# Varying a nanobody against the metal-dependent hydrolase YfiT

The binder covered a mixed surface on YfiT, a metal-dependent hydrolase from Acidobacteriota. The site took in the N-terminus and first helix, a charged loop bearing a tryptophan, an acidic stretch and a histidine-rich helix.

Target sequence, possibly one domain of the protein: MPETAQQYIQRILSHAEGLDGLTLLAETPSRLESLLRATSADRWRTRPAPERWSAGEVLAHLADSEIVTGWRVRSILATDGVPLQPFDQDVWAEAFRYGEIDPAESLATFSAARASLLSLLRRVDPSRRQHHGLHAERGKEFIEHLIQLYAGHDLNHLKQIEALVAS

Starting nanobody (VHH): EVQLVESGGGLVQPGGSLRLSCVGSGRIFSITSMGWYRQAPGQEPEFLARITRSGSTKYADSVKGRFTISRDLAKSTVYLQMDYLKPEDTAVYYCNALDHDFDFDAWGQGTQVTVSS

Folding the sequences together gives this model.
Amino acid sequence: MPETAQQYIQRILSHAEGLDGLTLLAETPSRLESLLRATSADRWRTRPAPERWSAGEVLAHLADSEIVTGWRVRSILATDGVPLQPFDQDVWAEAFRYGEIDPAESLATFSAARASLLSLLRRVDPSRRQHHGLHAERGKEFIEHLIQLYAGHDLNHLKQIEALVAS
Amino acid sequence: EVQLVESGGGLVQPGGSLRLSCVGSGRIFSITSMGWYRQAPGQEPEFLARITRSGSTKYADSVKGRFTISRDLAKSTVYLQMDYLKPEDTAVYYCNALDHDFDFDAWGQGTQVTVSS
Repeated sequence: MPETAQQYIQRILSHAEGLDGLTLLAETPSRLESLLRATSADRWRTRPAPERWSAGEVLAHLADSEIVTGWRVRSILATDGVPLQPFDQDVWAEAFRYGEIDPAESLATFSAARASLLSLLRRVDPSRRQHHGLHAERGKEFIEHLIQLYAGHDLNHLKQIEALVAS
Repeated sequence: EVQLVESGGGLVQPGGSLRLSCVGSGRIFSITSMGWYRQAPGQEPEFLARITRSGSTKYADSVKGRFTISRDLAKSTVYLQMDYLKPEDTAVYYCNALDHDFDFDAWGQGTQVTVSS
């Protein structure tokens, strides 16, 4: 039977089980920076197989996803129950030519967007953190749930990038 | 766990057509990108076509205009329609599911396509 969106979400959440999501989110930029400083540009550009993303492409995806996340979280915090538009990450990777983006540019974008997101989440009235969005594919998405989901997503991609660049 | 089963291969004359099917089951099929590759003996695998969850498609130049990828999400199936087949299309054809969020891909067992008079 096909895996449901909820089963997919649980697999992502498992990476952050028992850990504080906000703390993990705050740590991701420095961990990515350390990997970028420690490895050569060639390793960031190399795909492990045809159509599999290189580390540079994964980092570009993280940067663009963080821009989307910033908009989604703001929309939810401002208004309870808002619909959230999905995006096609494969279309974006192709259309925006992720393989050609300098990983340092992607890291700068990701780090700035993440800092802004964390500042916002820490500043808003706690009652707004009880709000939810409506994702067409994943259903209701509550802010506290999203914090843990994004933390698990970070850890998943950190493992992926580490494997691609450290060899 | 994603499991992929290809079917529809066989022997066909040059200029003929075949439709390959790939039935997917298990985790996240409905949200994965699906593709077709082929490999002839002694050759590296060749990318042919990919369809994203939203239905966007990409084709290798060698097959553009002759091959068409499509999917039926309700049946968890992806198709490759192959028209105007040539002897150089002879290969084992593989279905692939890819989800880079989980650093995940799955492959089918392959189906033989032979184009010969």

Residues are numbered sequentially along each chain, without an antibody numbering scheme. All structures and binding outcomes here were computed, and none was measured.

## 1. I28Y

I28Y, in CDR1, left predicted binding about the same. The isoleucine had rested against the target's E3, whereas the tyrosine found no steady partner. That contact seemed to matter little in this pose, and the starting design remained the running best.

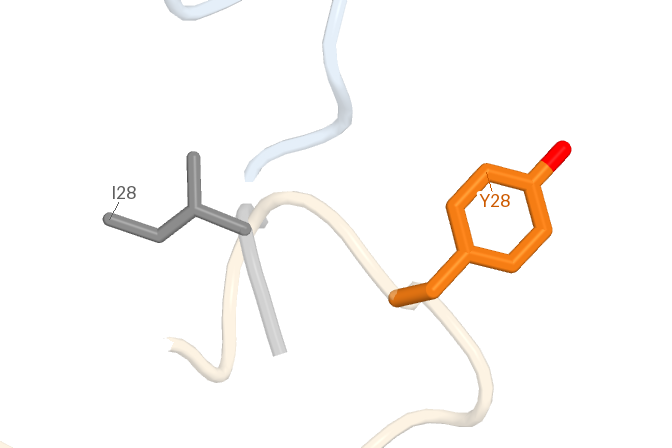
I28Y with the old binder laid onto the new pose and no target residue near enough to draw; close-ups show old side chains in gray, new ones in orange and target residues in blue. Here and below, any dashes link polar atoms that lie close in one sampled model; the text follows the consensus of the predictions, so the two can differ.

## 2. T52V

T52V, in CDR2, was predicted to bind more weakly. The threonine had hydrogen-bonded to the target's D88 and packed against D90, and the variant could not be placed reliably. Valine has nearly the same shape but no hydroxyl, which suggested that this acidic patch needed a hydrogen-bond donor. T52 stayed.

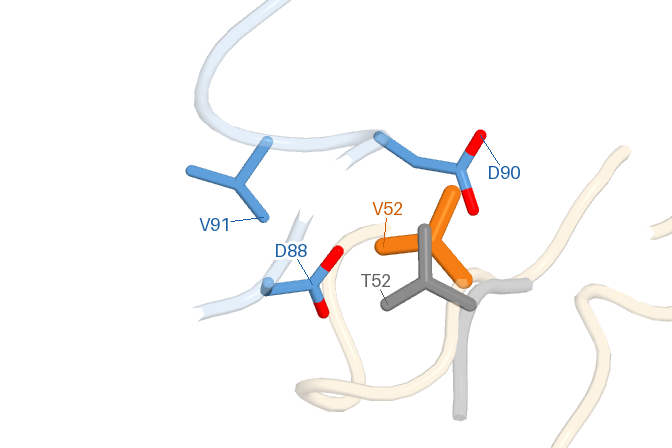
T52V with target residues D88, D90 and V91.

## 3. I28S/H100R

Pairing I28S in CDR1 with H100R in CDR3 gave no clear predicted difference. The serine touched the target's A5 instead of E3. The arginine kept the histidine's packing on target W53, replaced its hydrogen bond to D90 with a salt bridge, and reached the backbone of E51. Meanwhile, binder K58 lost its salt bridge to target E51, so gains and losses may have cancelled. Neither change was kept.

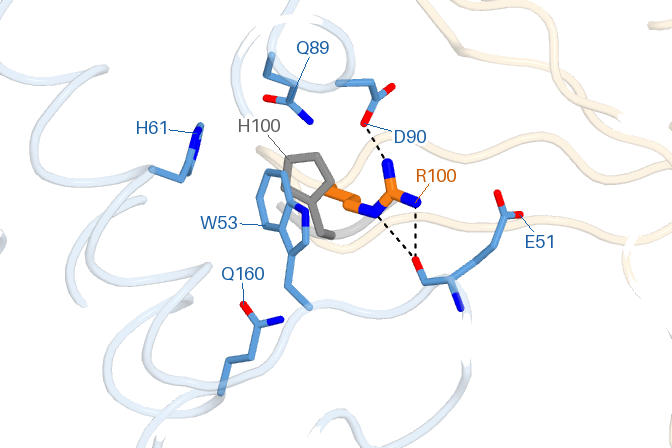
H100R among target residues including E51, W53 and D90.

## 4. D105V

D105V, in CDR3, came out behind in the prediction and was dropped. The aspartate had lain against the target's R52 and formed a salt bridge with it. Valine cannot pair with that positive charge, a plausible reason why the model found no dependable pose.

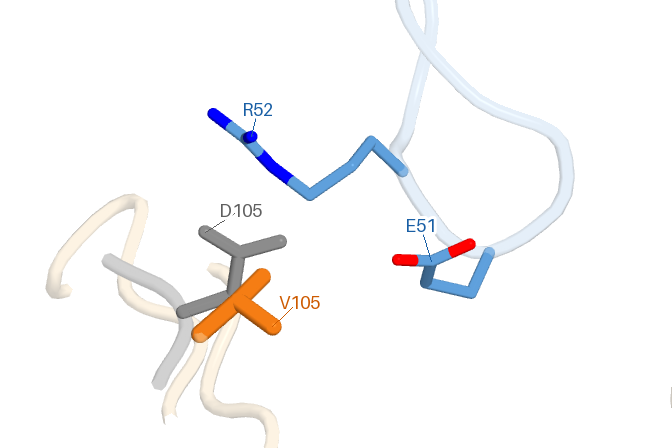
D105V with target residues E51 and R52.

## 5. F102P

With F102P in CDR3, predicted binding was essentially unchanged. Proline packed against the target's Y8 and R11, as phenylalanine had, so a small nonpolar ring apparently served here too. Nearby, binder D101 gained a hydrogen bond to target N156 and lost one to H61. The running best kept F102.

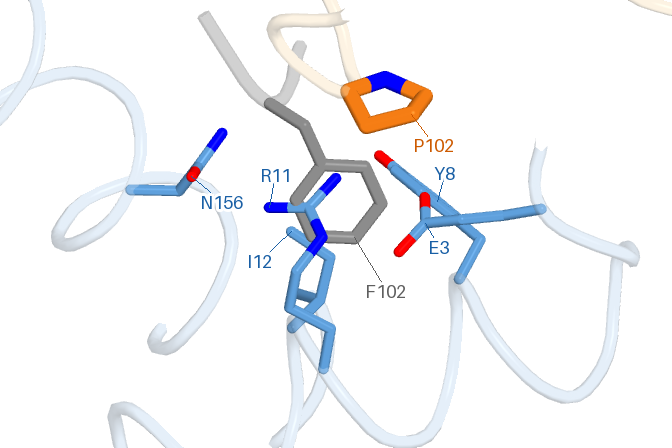
F102P with target residues including Y8, R11 and I12.

## 6. T52H/S56L

The CDR2 pair T52H/S56L brought a predicted loss. Binder T52 had bonded to the target's D88, while S56 only grazed V91. Both replacements were bulkier and may have crowded this patch, but the variant's placement was too uncertain to tell. Both were discarded.

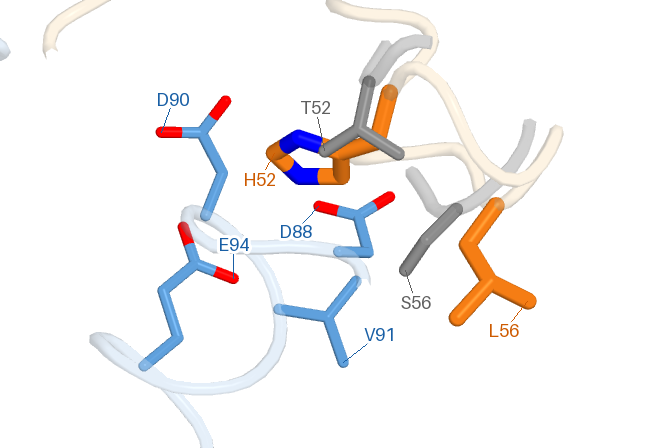
T52H/S56L with target residues D88, D90, V91 and E94.

## 7. S33D/K58T

S33D in CDR1, together with K58T in CDR2, was predicted to weaken binding. The serine had sat at the edge of the target's D90, and the lysine had formed salt bridges with E51 and E94. No reliable pose emerged. Adding a negative charge and removing a positive one could each be unfavorable near these acids, and the pair was set aside.

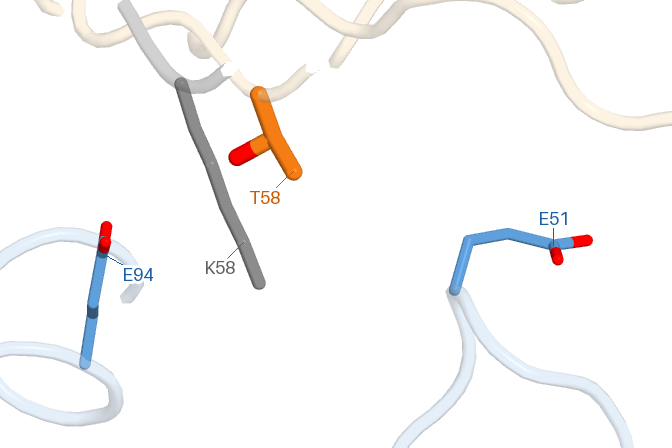
K58T with target residues E51 and E94.

## 8. L98P/D103Y

L98P/D103Y, both in CDR3, fell behind in the prediction. The leucine had packed against the target's E51 and R52, and the aspartate had paired with R52. Proline restricts the backbone and tyrosine removes the charge, so either could explain why the model no longer settled on a binding position. Neither was retained.

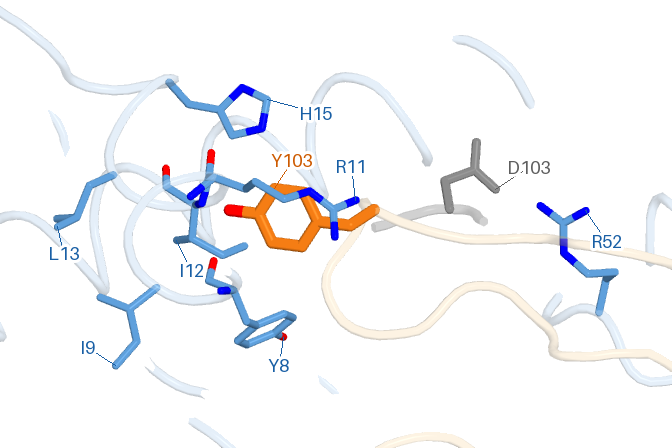
D103Y, laid onto the earlier design's pose, with target residues including R11, H15 and R52.

## 9. N96D

N96D, at the base of CDR3, was predicted to bind more tightly and became the running best. Neither side chain made steady contact with the target. Elsewhere, binder I28 picked up target P2, and binder F29 gained packing and a backbone hydrogen bond with E3. Binder D101 lost its bonds to target H61 and H153, and binder F102 left Y8. The effect was probably indirect, perhaps through loop shape or overall charge, but the contacts did not explain it.

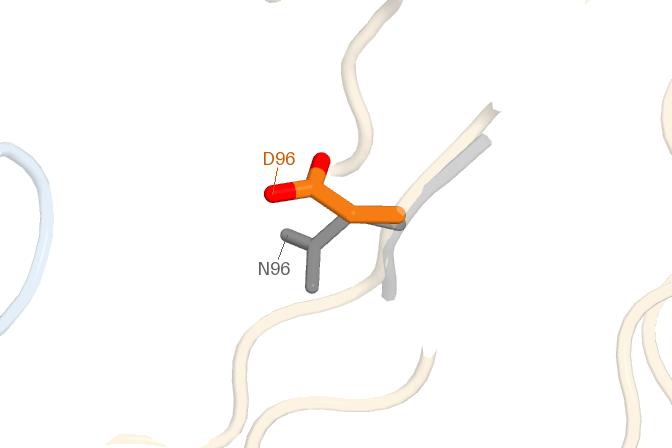
N96D, with no target residue near enough to draw.

## 10. I28Y

On the N96D background, I28Y gave a predicted loss. The isoleucine had packed against the target's P2, whereas the tyrosine lay against T4 and A5 in a shifted pose. CDR3 gained hydrogen bonds, but binder G26 lost its backbone pairing with target M1 and E3. In this setting, accommodating the ring may have cost CDR1 its hold on the N-terminus. I28 stayed.

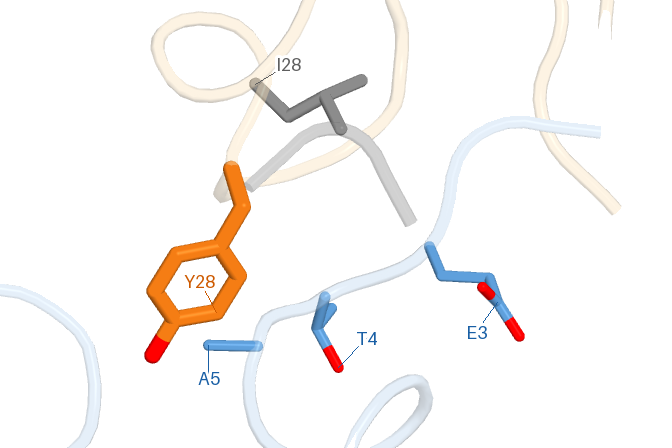
I28Y, with the old binder laid onto the new pose, beside target residues E3, T4 and A5.

## 11. R27S

A large predicted loss followed R27S in CDR1, and it was rejected. The arginine had packed against the target's R11 despite their like charges. Serine removed that repulsion, yet the variant had no trustworthy pose. The arginine's bulk, or its influence on the loop, may have mattered more than its charge.

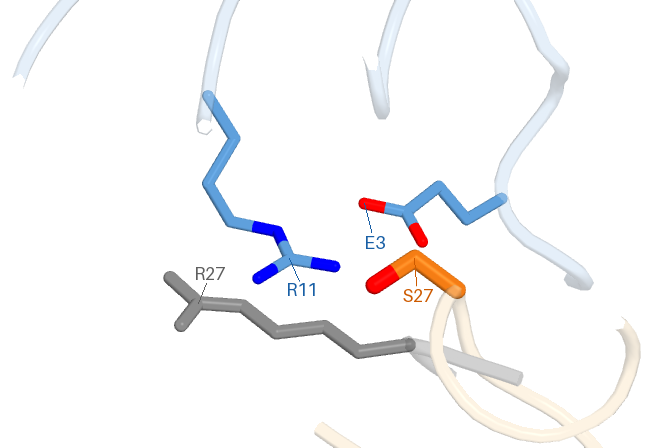
R27S, laid onto the earlier design's pose, with target residues E3 and R11.

## 12. R27W/H100R

R27W/H100R, spanning CDR1 and CDR3, came out ahead in the prediction and was carried forward. The pose shifted, with the tryptophan packing against the target's T4 and A5 where the arginine had lain beside R11. At binder position 100, histidine had hydrogen-bonded to target D90 and Q160. Arginine instead formed salt bridges with E51 and D90 and bonded to the E51 backbone, while still resting on W53.

Binder G26 again lost its backbone pairing. Nonpolar packing and better charge matching may have outweighed that, though neither change could be credited alone.

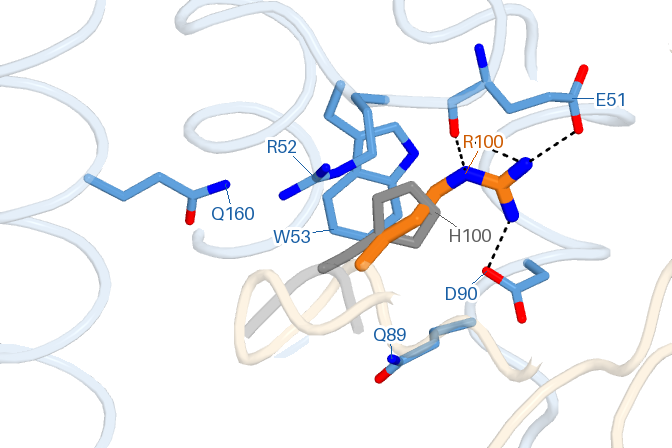
H100R among target residues including E51, W53, Q89 and D90.

## 13. W27V/I28Y

The CDR1 pair W27V/I28Y was predicted to bind far more tightly and became the running best. Tryptophan had covered the target's T4 and A5, while I28 had no steady partner. After another shift in pose, Y28 packed against target E3, T4, A5 and Y8 and hydrogen-bonded to E137. Binder V27 paired backbone to backbone with target E3, and G26 did so with M1. The gain came despite binder K58 and R100 losing their salt bridges to target E51.

Valine favors an extended backbone and may have let the loop follow the N-terminus while leaving room for the tyrosine. I28Y alone had not helped on earlier backgrounds, so any benefit from it appeared to depend on context.

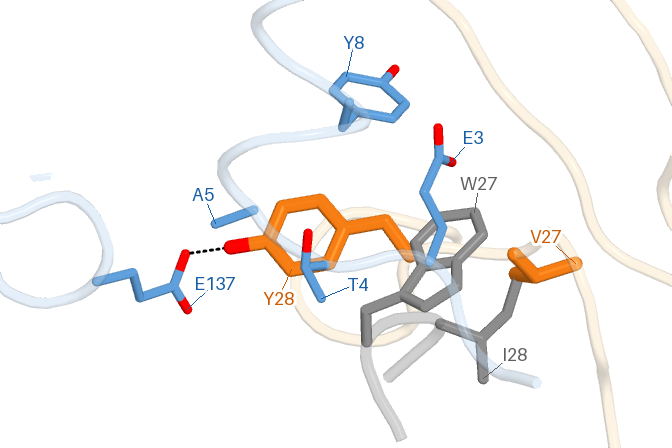
W27V/I28Y with target residues E3, T4, A5, Y8 and E137.

## 14. T52S

T52S, in CDR2, was predicted to bind more weakly and was not kept. Serine preserved the hydrogen bond to the target's D88 but lost the packing on D90, and binder D99 stopped packing on target Y8. Taken with T52V, this suggested that both the hydroxyl and the methyl of threonine contributed.

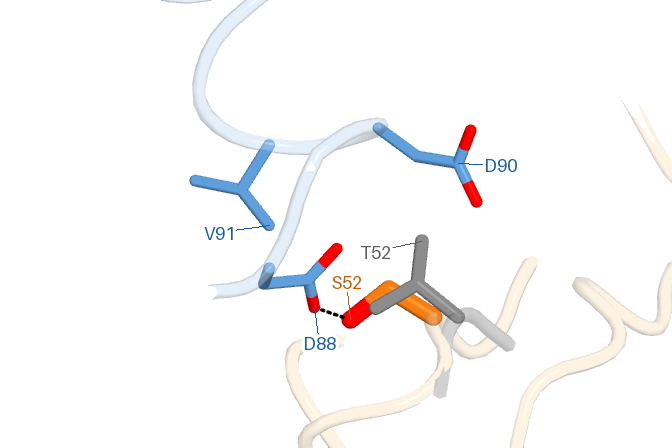
T52S with target residues D88, D90 and V91.

## 15. L98I

The prediction put L98I, in CDR3, behind the running best. Leucine had only brushed the target's E51 and R52, whereas isoleucine packed against both. Binder K58 and D99 gained salt bridges to target E51 and R11, respectively, although D99 lost its hydrogen bond to Y8. The contacts did not clearly account for the loss, and L98 stayed.

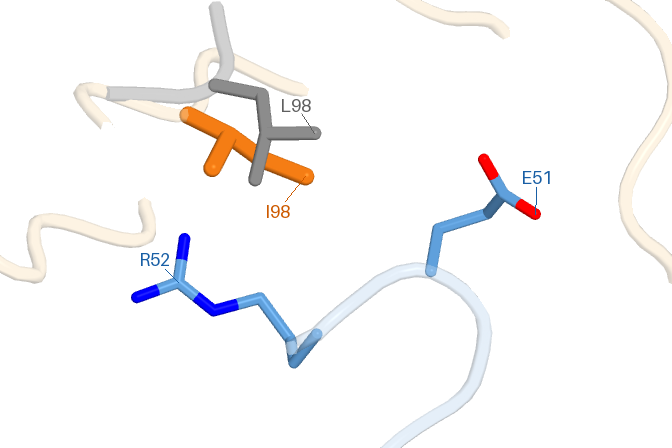
L98I with target residues E51 and R52.

## 16. F102H/D103Y

F102H/D103Y, in CDR3, produced a large predicted loss and was discarded. The phenylalanine had nestled against the target's Y8, R11, I12 and N156. The aspartate had held target R52 through a salt bridge and a backbone hydrogen bond, and had touched Q160. The variant could not be positioned with confidence. A more polar ring and a missing charge were both plausible causes.

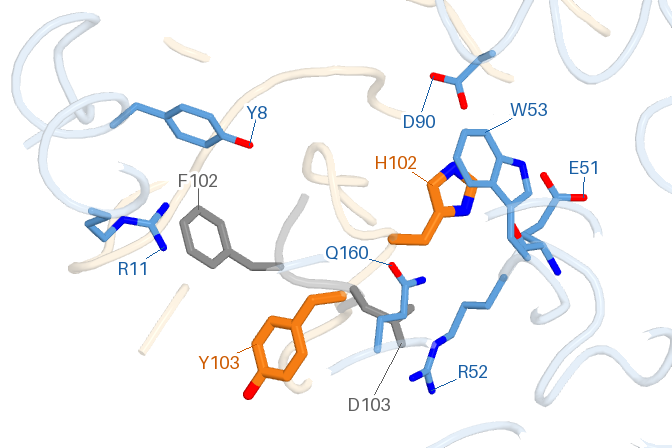
F102H/D103Y, laid onto the earlier design's pose, with target residues including Y8, R11, R52 and Q160.

## The resulting design

The overall best was variant 13, carrying R27V/I28Y/N96D/H100R relative to the start. It was predicted to bind far more tightly than the starting nanobody, with moderate confidence in the modelled interface.

Final sequence: EVQLVESGGGLVQPGGSLRLSCVGSGVYFSITSMGWYRQAPGQEPEFLARITRSGSTKYADSVKGRFTISRDLAKSTVYLQMDYLKPEDTAVYYCDALDRDFDFDAWGQGTQVTVSS

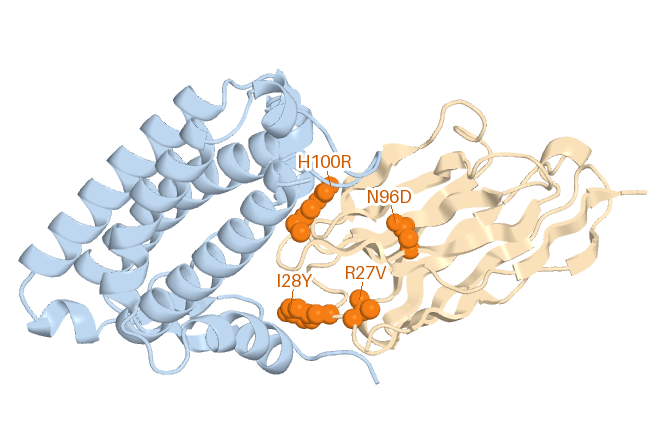
The whole final complex, with the target in pale blue, the binder in pale orange and side chains that differ from the start as orange spheres.

## What the predictions favored against YfiT

At the target's N-terminus, the predictions favored backbone pairing by binder G26 and V27, with Y28 lying along the first helix and reaching target E137. Valine and tyrosine were favored as a pair, whereas serine at 27 was costly when tried.

The target's acidic D88 and D90 suited hydrogen-bond donors and positive charge, supplied by binder T52, S54 and R100, though the arginine helped only as part of a double change. Threonine was preferred at 52 over both valine and serine. In CDR3, the predictions favored a nonpolar ring at 102 against the target's first helix, leucine at 98 and aspartate at 96, although the last made no steady contact.

The changes to avoid were those that removed the binder's acids at 103 or 105, which had paired with target R52. Every such variant came out behind in the prediction, though only D105V was tested alone.